User: The target is a plasmid stabilization system protein from Alphaproteobacteria, and the binder is a 76-residue helical minibinder.

Target sequence: MVRLTRSAAFLDDLKNTLRTSEESWGRDGRVRYALLVTRALNDLAGDPSRNGVREVSGRPGVFGYHLRHSRDAVPTGHRIGRPRHVVFFQLGDDQQVVRLLRLLHDRMLPSLWMASGDDVL

Starting binder: SDEEFEKELEELLEKADKKYEELRKEGKMTKELLKRFMKIDPAEDYLEYIKENGISIKETREKFEKIKKEIKELLQ

What does the site look like?

Advisor: It is rich in arginine. The target's R32, R71, R82, R84 and R107 meet acidic binder side chains, while its W25 lies against the binder's second and third helices. Target M108 and M114 offer nonpolar surface, and the loop around G81 offers backbone hydrogen bonds. Every structure and outcome here reflects a prediction model's view of the interface rather than a laboratory measurement.

User: The first candidate carries D17R and E21I in helix 1. Binder D17 forms salt bridges with target R84 and R107, while E21 has no steady contact. What happens?

Advisor: Predicted affinity increases, and this becomes the working design. The contacts do not explain why: R17 sits near the like charge of target R82, I21 finds no steady partner, and binder E44 and D45 lose their bridges to target R84 and R32, respectively.

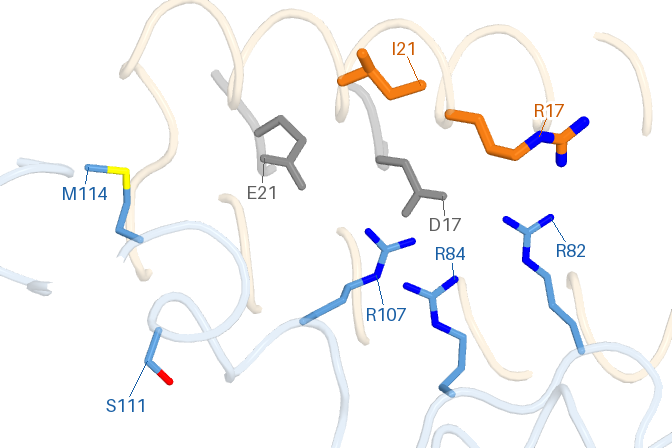
D17R and E21I with target R82, R84 and R107; old side chains are gray, new ones orange and target residues blue. Here and below, any dashes link polar atoms that lie close in one sampled model; the text counts only contacts that most of the models share.

User: What about L34F with D45L in helix 2? L34 rests against target R107 and M108, and D45 now hydrogen-bonds to the backbone of target G81 and R82.

Advisor: The pair is computed to be strongly unfavorable and is dropped. The binder cannot be placed reliably. Leucine's side chain cannot form hydrogen bonds and phenylalanine may crowd its neighbors, so either could be responsible.

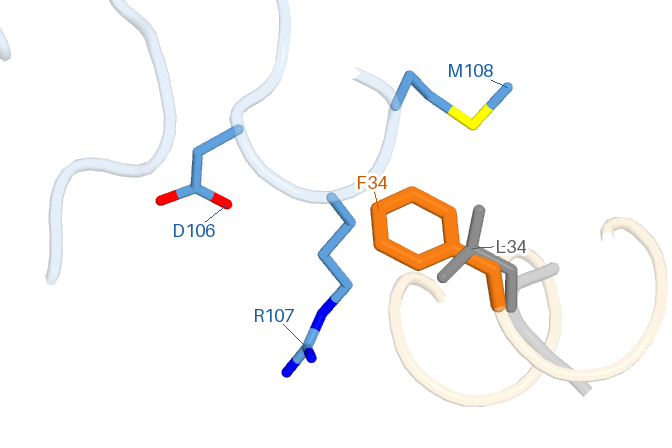
L34F laid onto the earlier design's pose, beside target D106, R107 and M108.

User: And P42I, D45N and Y46K, also in helix 2? P42 touches target S24 and makes a backbone hydrogen bond to W25, D45 holds the target loop, and Y46 lies against target W25.

Advisor: Together they are computed to be favorable, and all are carried forward. I42 keeps proline's contacts and adds packing against target W25, while N45 preserves the bonds to target G81 and R82. K46 still touches W25, though near the target's positive R32. Better coverage of the tryptophan may help, but no substitution is tested alone.

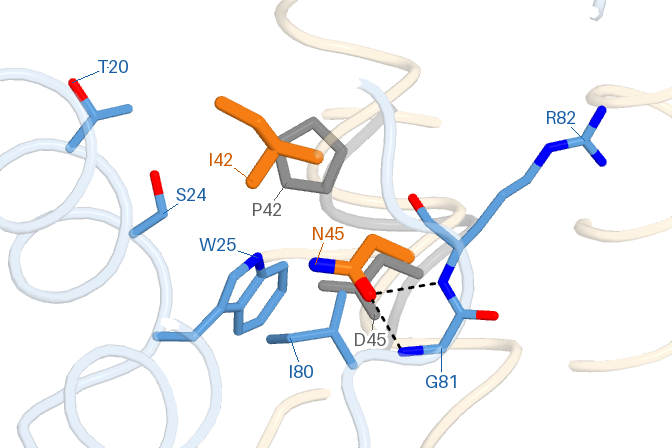
D45N and P42I with target S24, W25, G81 and R82.

User: How does R17P with K63N fare? R17 sits near target R82. K63, in helix 3, bonds to the backbone of target S24 and leans on W25.

Advisor: Predicted affinity decreases sharply, with no dependable arrangement of the complex, so neither is kept. Proline probably disturbs helix 1, and asparagine may be too short to replace lysine's contacts.

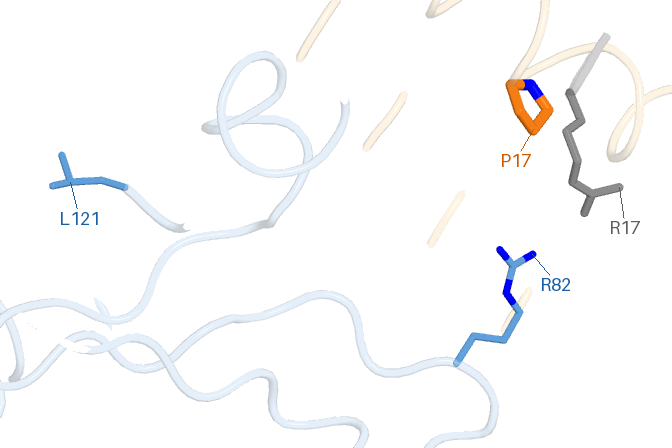
R17P with target R82 and L121.

User: What if R17, near target R82, returns to aspartate through R17D alone?

Advisor: Predicted affinity increases, and D17 joins the working design. It forms a salt bridge with target R107, and binder Y20 regains its hydrogen bond to that arginine's backbone. Replacing repulsion with attraction is the likely reason, which suggests the first candidate gained despite D17R.

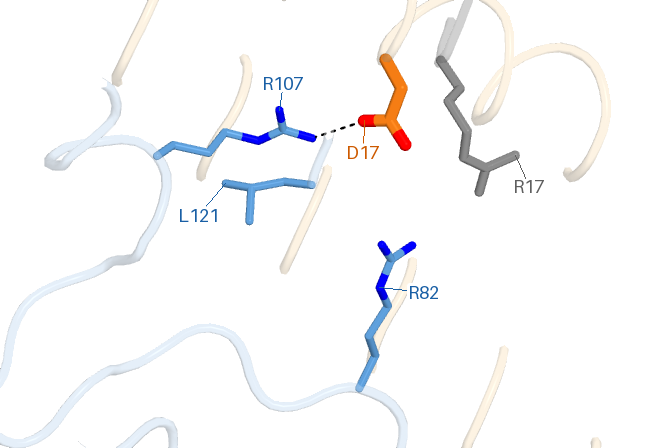
R17D with target R82, R107 and L121.

User: Consider R24Y and A43P. Binder R24, in helix 1, only grazes target P110 and S111, and A43, in helix 2, touches target W25.

Advisor: This candidate is computed to be much less favorable and is set aside. Its placement is too uncertain to read contacts from. Proline may distort the helix beside the tryptophan, though the tyrosine could also contribute.

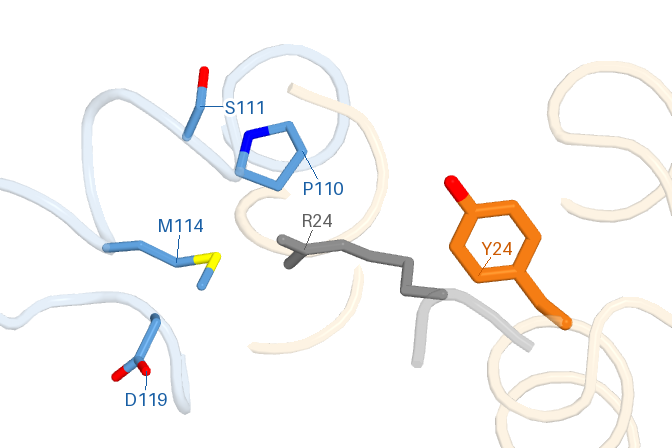
R24Y laid onto the earlier design's pose, near target P110, S111 and M114.

User: What does Y49L do alone? Y49, in helix 2, lies against target R32 and hydrogen-bonds to the backbone of G77.

Advisor: It causes a large decrease in predicted affinity, so Y49 stays. No convincing binding mode remains. Leucine lacks both the aromatic face that suits arginine and the hydroxyl that can reach a backbone, so hydrophobicity alone seems insufficient here.

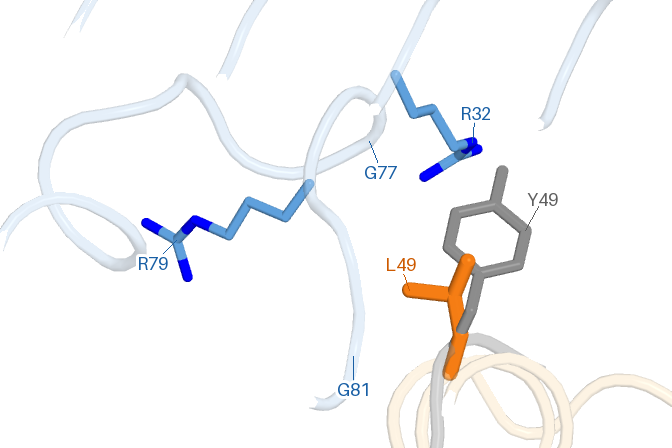
Y49L with target R32, G77, R79 and G81.

User: How about E6V, I50L and K68M, one in each helix? None of the old residues touches the target steadily.

Advisor: The combination is computed to be favorable and enters the working design. The new residues make no steady target contact either, so the interface offers no explanation. An effect on the binder's own fold is possible.

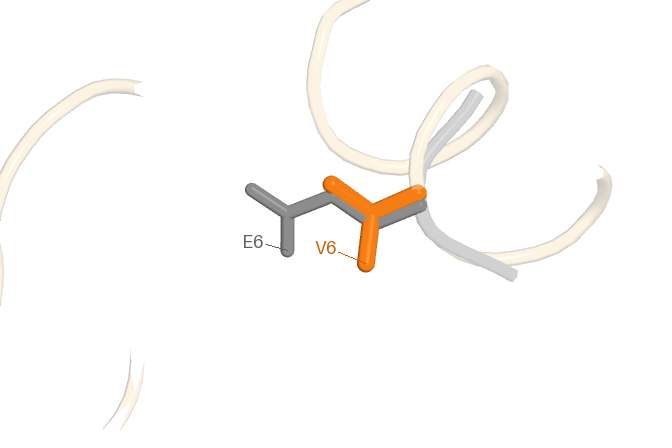
E6V, with no target residue close enough to be drawn.

User: Take A43M, E48Y and E52Y in helix 2. A43 touches target W25, E48 touches target G81, and E52 forms salt bridges with target R71 and R79.

Advisor: Predicted affinity decreases greatly, and the working design stands. The model cannot settle on a complex. Losing E52's charge pairing is a plausible cost, as is fitting larger side chains along this helix.

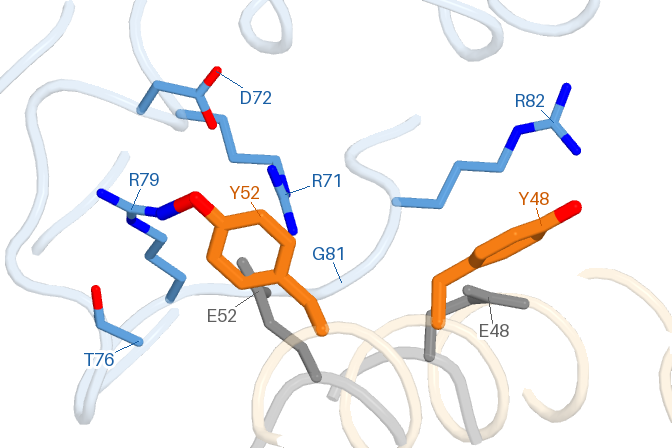
E52Y and E48Y with target R71, R79, G81 and R82.

User: And I21E with A43G? Binder I21 has no steady partner, and A43 rests on target W25.

Advisor: These are computed to be highly unfavorable and are discarded. E21 has no steady partner either, and G43 hardly reaches W25. Binder R24, Y49 and K63 lose their hydrogen bonds to the target backbone. Glycine may loosen helix 2, but its effect cannot be separated from that of I21E.

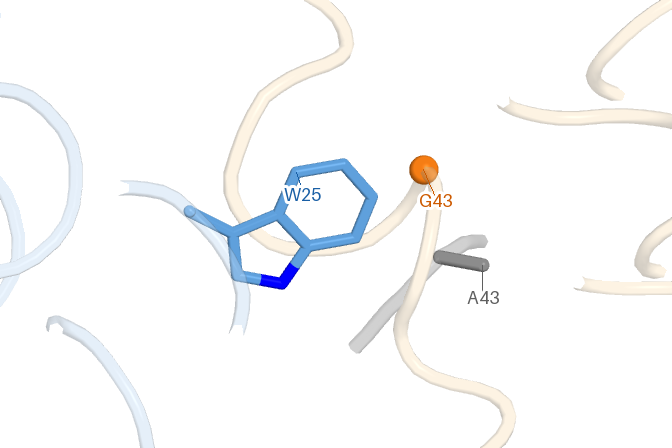
A43G beside target W25.

User: What comes of A43F and N45M? A43 meets target W25, and N45 bonds to the backbone of target G81 and R82.

Advisor: There is a steep decrease in predicted affinity, and neither is retained. F43 still touches W25, and M45 trades the hydrogen bonds for packing against target I80, R82 and R84. Binder I42 loses target S24 and W25, and binder F37 loses target R107. The extra bulk may push helix 2 out of position.

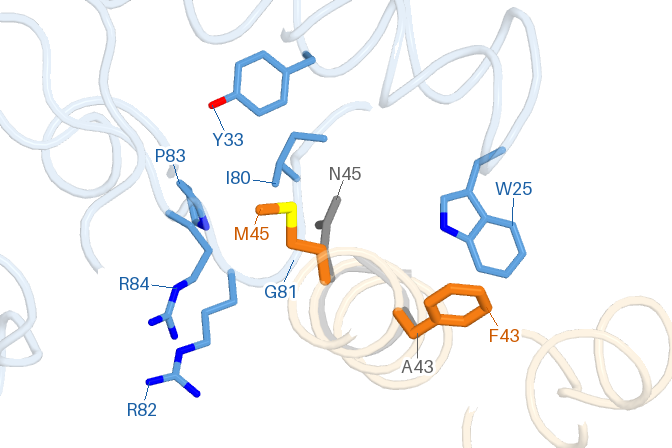
N45M and A43F with target W25, I80, R82 and R84.

User: Suppose R24Y, D41N and N45P come together. R24 now bonds to the backbone of target L109, and N45 to that of G81 and R82. Binder D41 forms salt bridges with target R84 and R107 and hydrogen-bonds to H105.

Advisor: The set is computed to be very unfavorable and is left behind, with no trustworthy fit to the target. D41N removes a charge between arginines, while proline removes the loop-binding side chain and may bend the helix. Any of the substitutions could contribute.

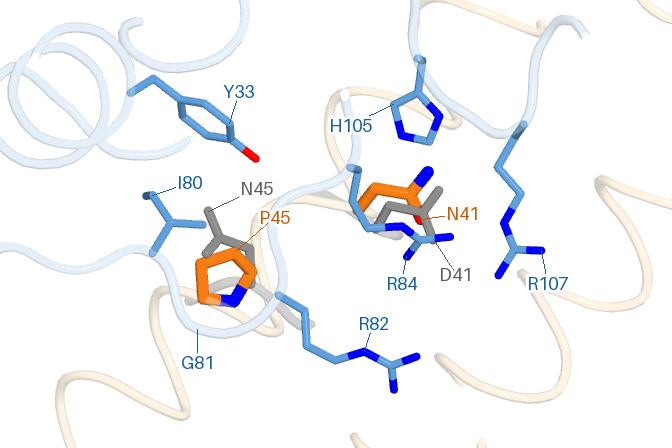
D41N and N45P with target G81, R82, R84, H105 and R107.

User: What about D17Y and K46M? D17 pairs with target R107, and K46 touches target W25 near the like charge of R32.

Advisor: Predicted affinity decreases markedly, so both are rejected. M46 still meets W25, but Y17 only brushes target L121, and binder Y20 loses its bond to the target's R107 backbone. Losing the salt bridge may outweigh any relief of repulsion near R32.

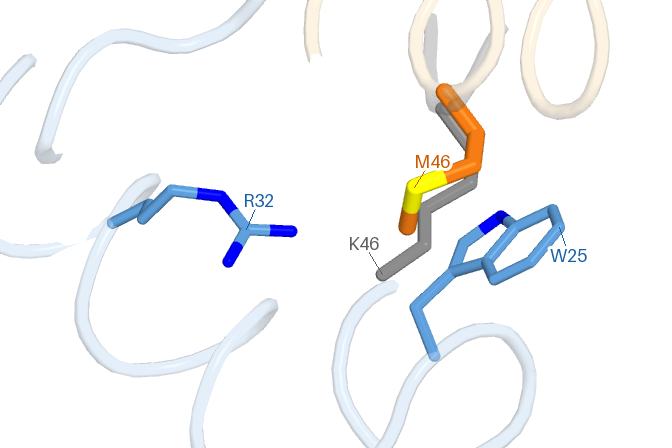
K46M with target W25 and R32.

User: How do L34V, E52D and N53Y fare in helix 2? L34 touches target R107, E52 pairs with target R71 and R79, and N53 bonds to the backbone of target G77.

Advisor: They are computed to be strongly unfavorable and are not adopted. V34 touches target R107, M108 and W113, and Y53 packs against target T76 and bonds to its backbone. However, D52 scarcely reaches target R71, and binder D41 and N45 lose their bonds to target H105 and G81. Aspartate seems too short at 52, and the added packing apparently does not compensate.

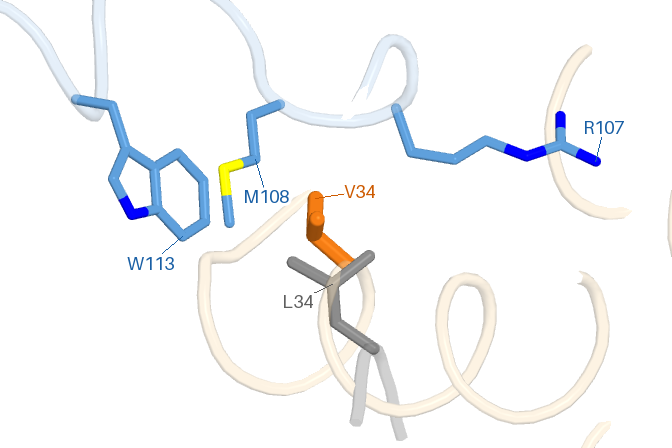
L34V with target R107, M108 and W113.

User: And Y20F, I42V and E52A? Binder Y20 lies against target R107 and M114 and bonds to R107's backbone. I42 covers target S24 and W25, and E52 pairs with target R71 and R79.

Advisor: Predicted affinity decreases by a wide margin, leaving the working design unchanged. F20 keeps the packing without the hydrogen bond, V42 keeps only W25, and A52 has no steady contact. Binder D17 and E44 gain salt bridges, but N45 and Y49 lose bonds to target G81 and G77. Trimming these side chains probably costs more than the new pairings return.

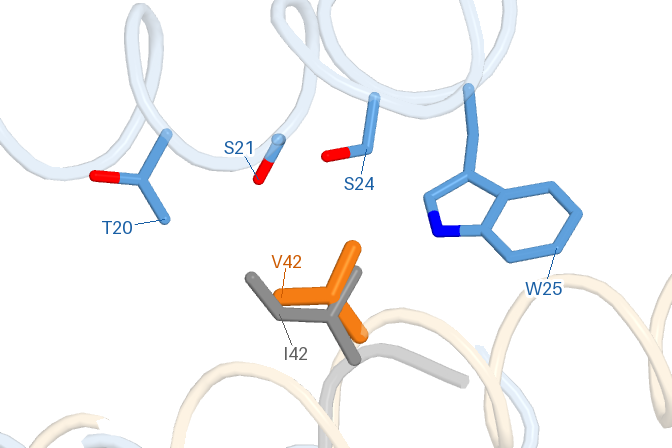
I42V with target T20, S21, S24 and W25.

User: What happens with L34A, M38R and A43F in helix 2? L34 contacts target R107, M38 lies against target H105 and M108, and A43 meets target W25.

Advisor: This candidate is computed to be far less favorable and is dropped. No clear docking emerges. Arginine at 38 would bring positive charge near target R107, alanine at 34 would reduce packing, and phenylalanine may crowd W25, but their shares are unknown.

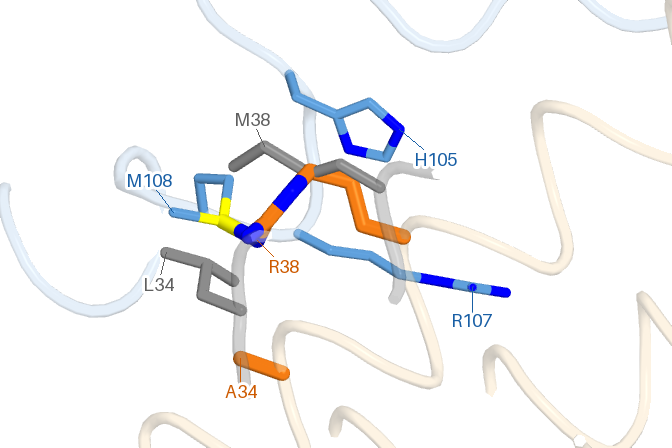
M38R and L34A with target H105, R107 and M108.

User: What of N45V with F64H? N45 bonds to the backbone of target G81 and R82, and F64, in helix 3, rests against target W25.

Advisor: Predicted affinity decreases substantially, and neither is carried forward. The binder's position is unresolved. Valine cannot make asparagine's side-chain hydrogen bonds, and the more polar histidine may be a poorer neighbor for tryptophan.

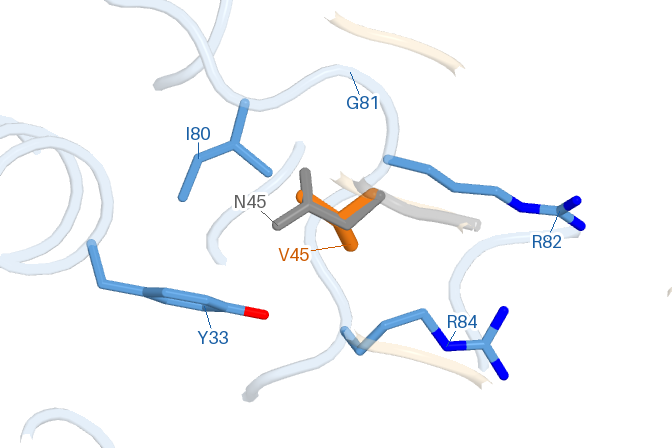
N45V with target I80, G81, R82 and R84.

User: And D41T, E44W and Y49M in helix 2? D41 engages target R84, H105 and R107, E44 pairs with target R82, and Y49 contacts target R32 and G77.

Advisor: They are computed to be heavily unfavorable, so the working design stays. The complex is too uncertain to describe. Removing acids from such a positive site is a likely cost, and methionine, like leucine earlier, lacks tyrosine's ring and hydroxyl.

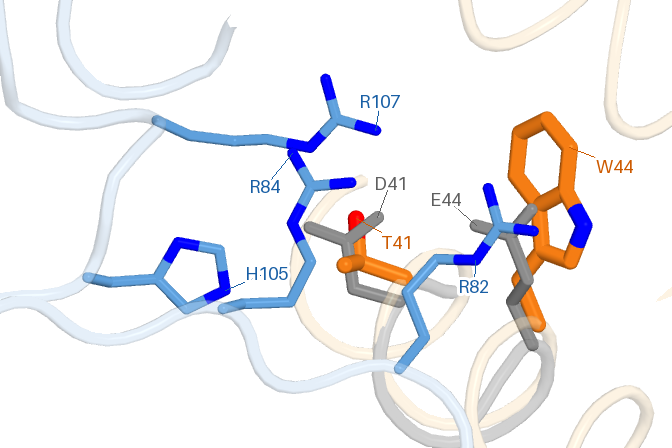
D41T and E44W laid onto the earlier design's pose, with target R82, R84, H105 and R107.

User: Which design is best overall?

Advisor: It is the working design with E6V, E21I, P42I, D45N, Y46K, I50L and K68M, and with D17 restored. Its predicted affinity is far higher than the starting binder's, and its interface is modelled with confidence.

Final binder: SDEEFVKELEELLEKADKKYIELRKEGKMTKELLKRFMKIDIAENKLEYLKENGISIKETREKFEKIMKEIKELLQ

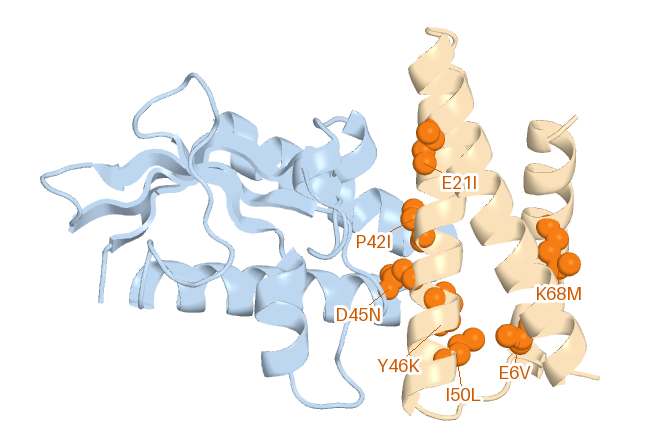
The whole final complex, with the target pale blue, the binder pale orange and side chains that differ from the start as orange spheres.

User: What does this target want from a binder?

Advisor: The predictions favor acids facing its arginines: binder D17 at target R107, D41 at R84 and R107, E44 at R82, and a long-reaching E52 at R71 and R79. They also favor hydrogen bonds to the target backbone from binder Y20, R24, N45, Y49, N53 and K63. Binder I42, a small A43 and F64 supply nonpolar contact with target W25, while binder L34, F37 and M38 cover the target's H105, R107 and M108 patch.

The clearest evidence is for aspartate over arginine at 17 and tyrosine over leucine at 49, since those substitutions occur alone. The grouped candidates suggest, less firmly, avoiding new prolines in the helices, nonpolar residues at 45, glycine or bulk at 43, and shortened or neutralized acids at 41, 44 and 52.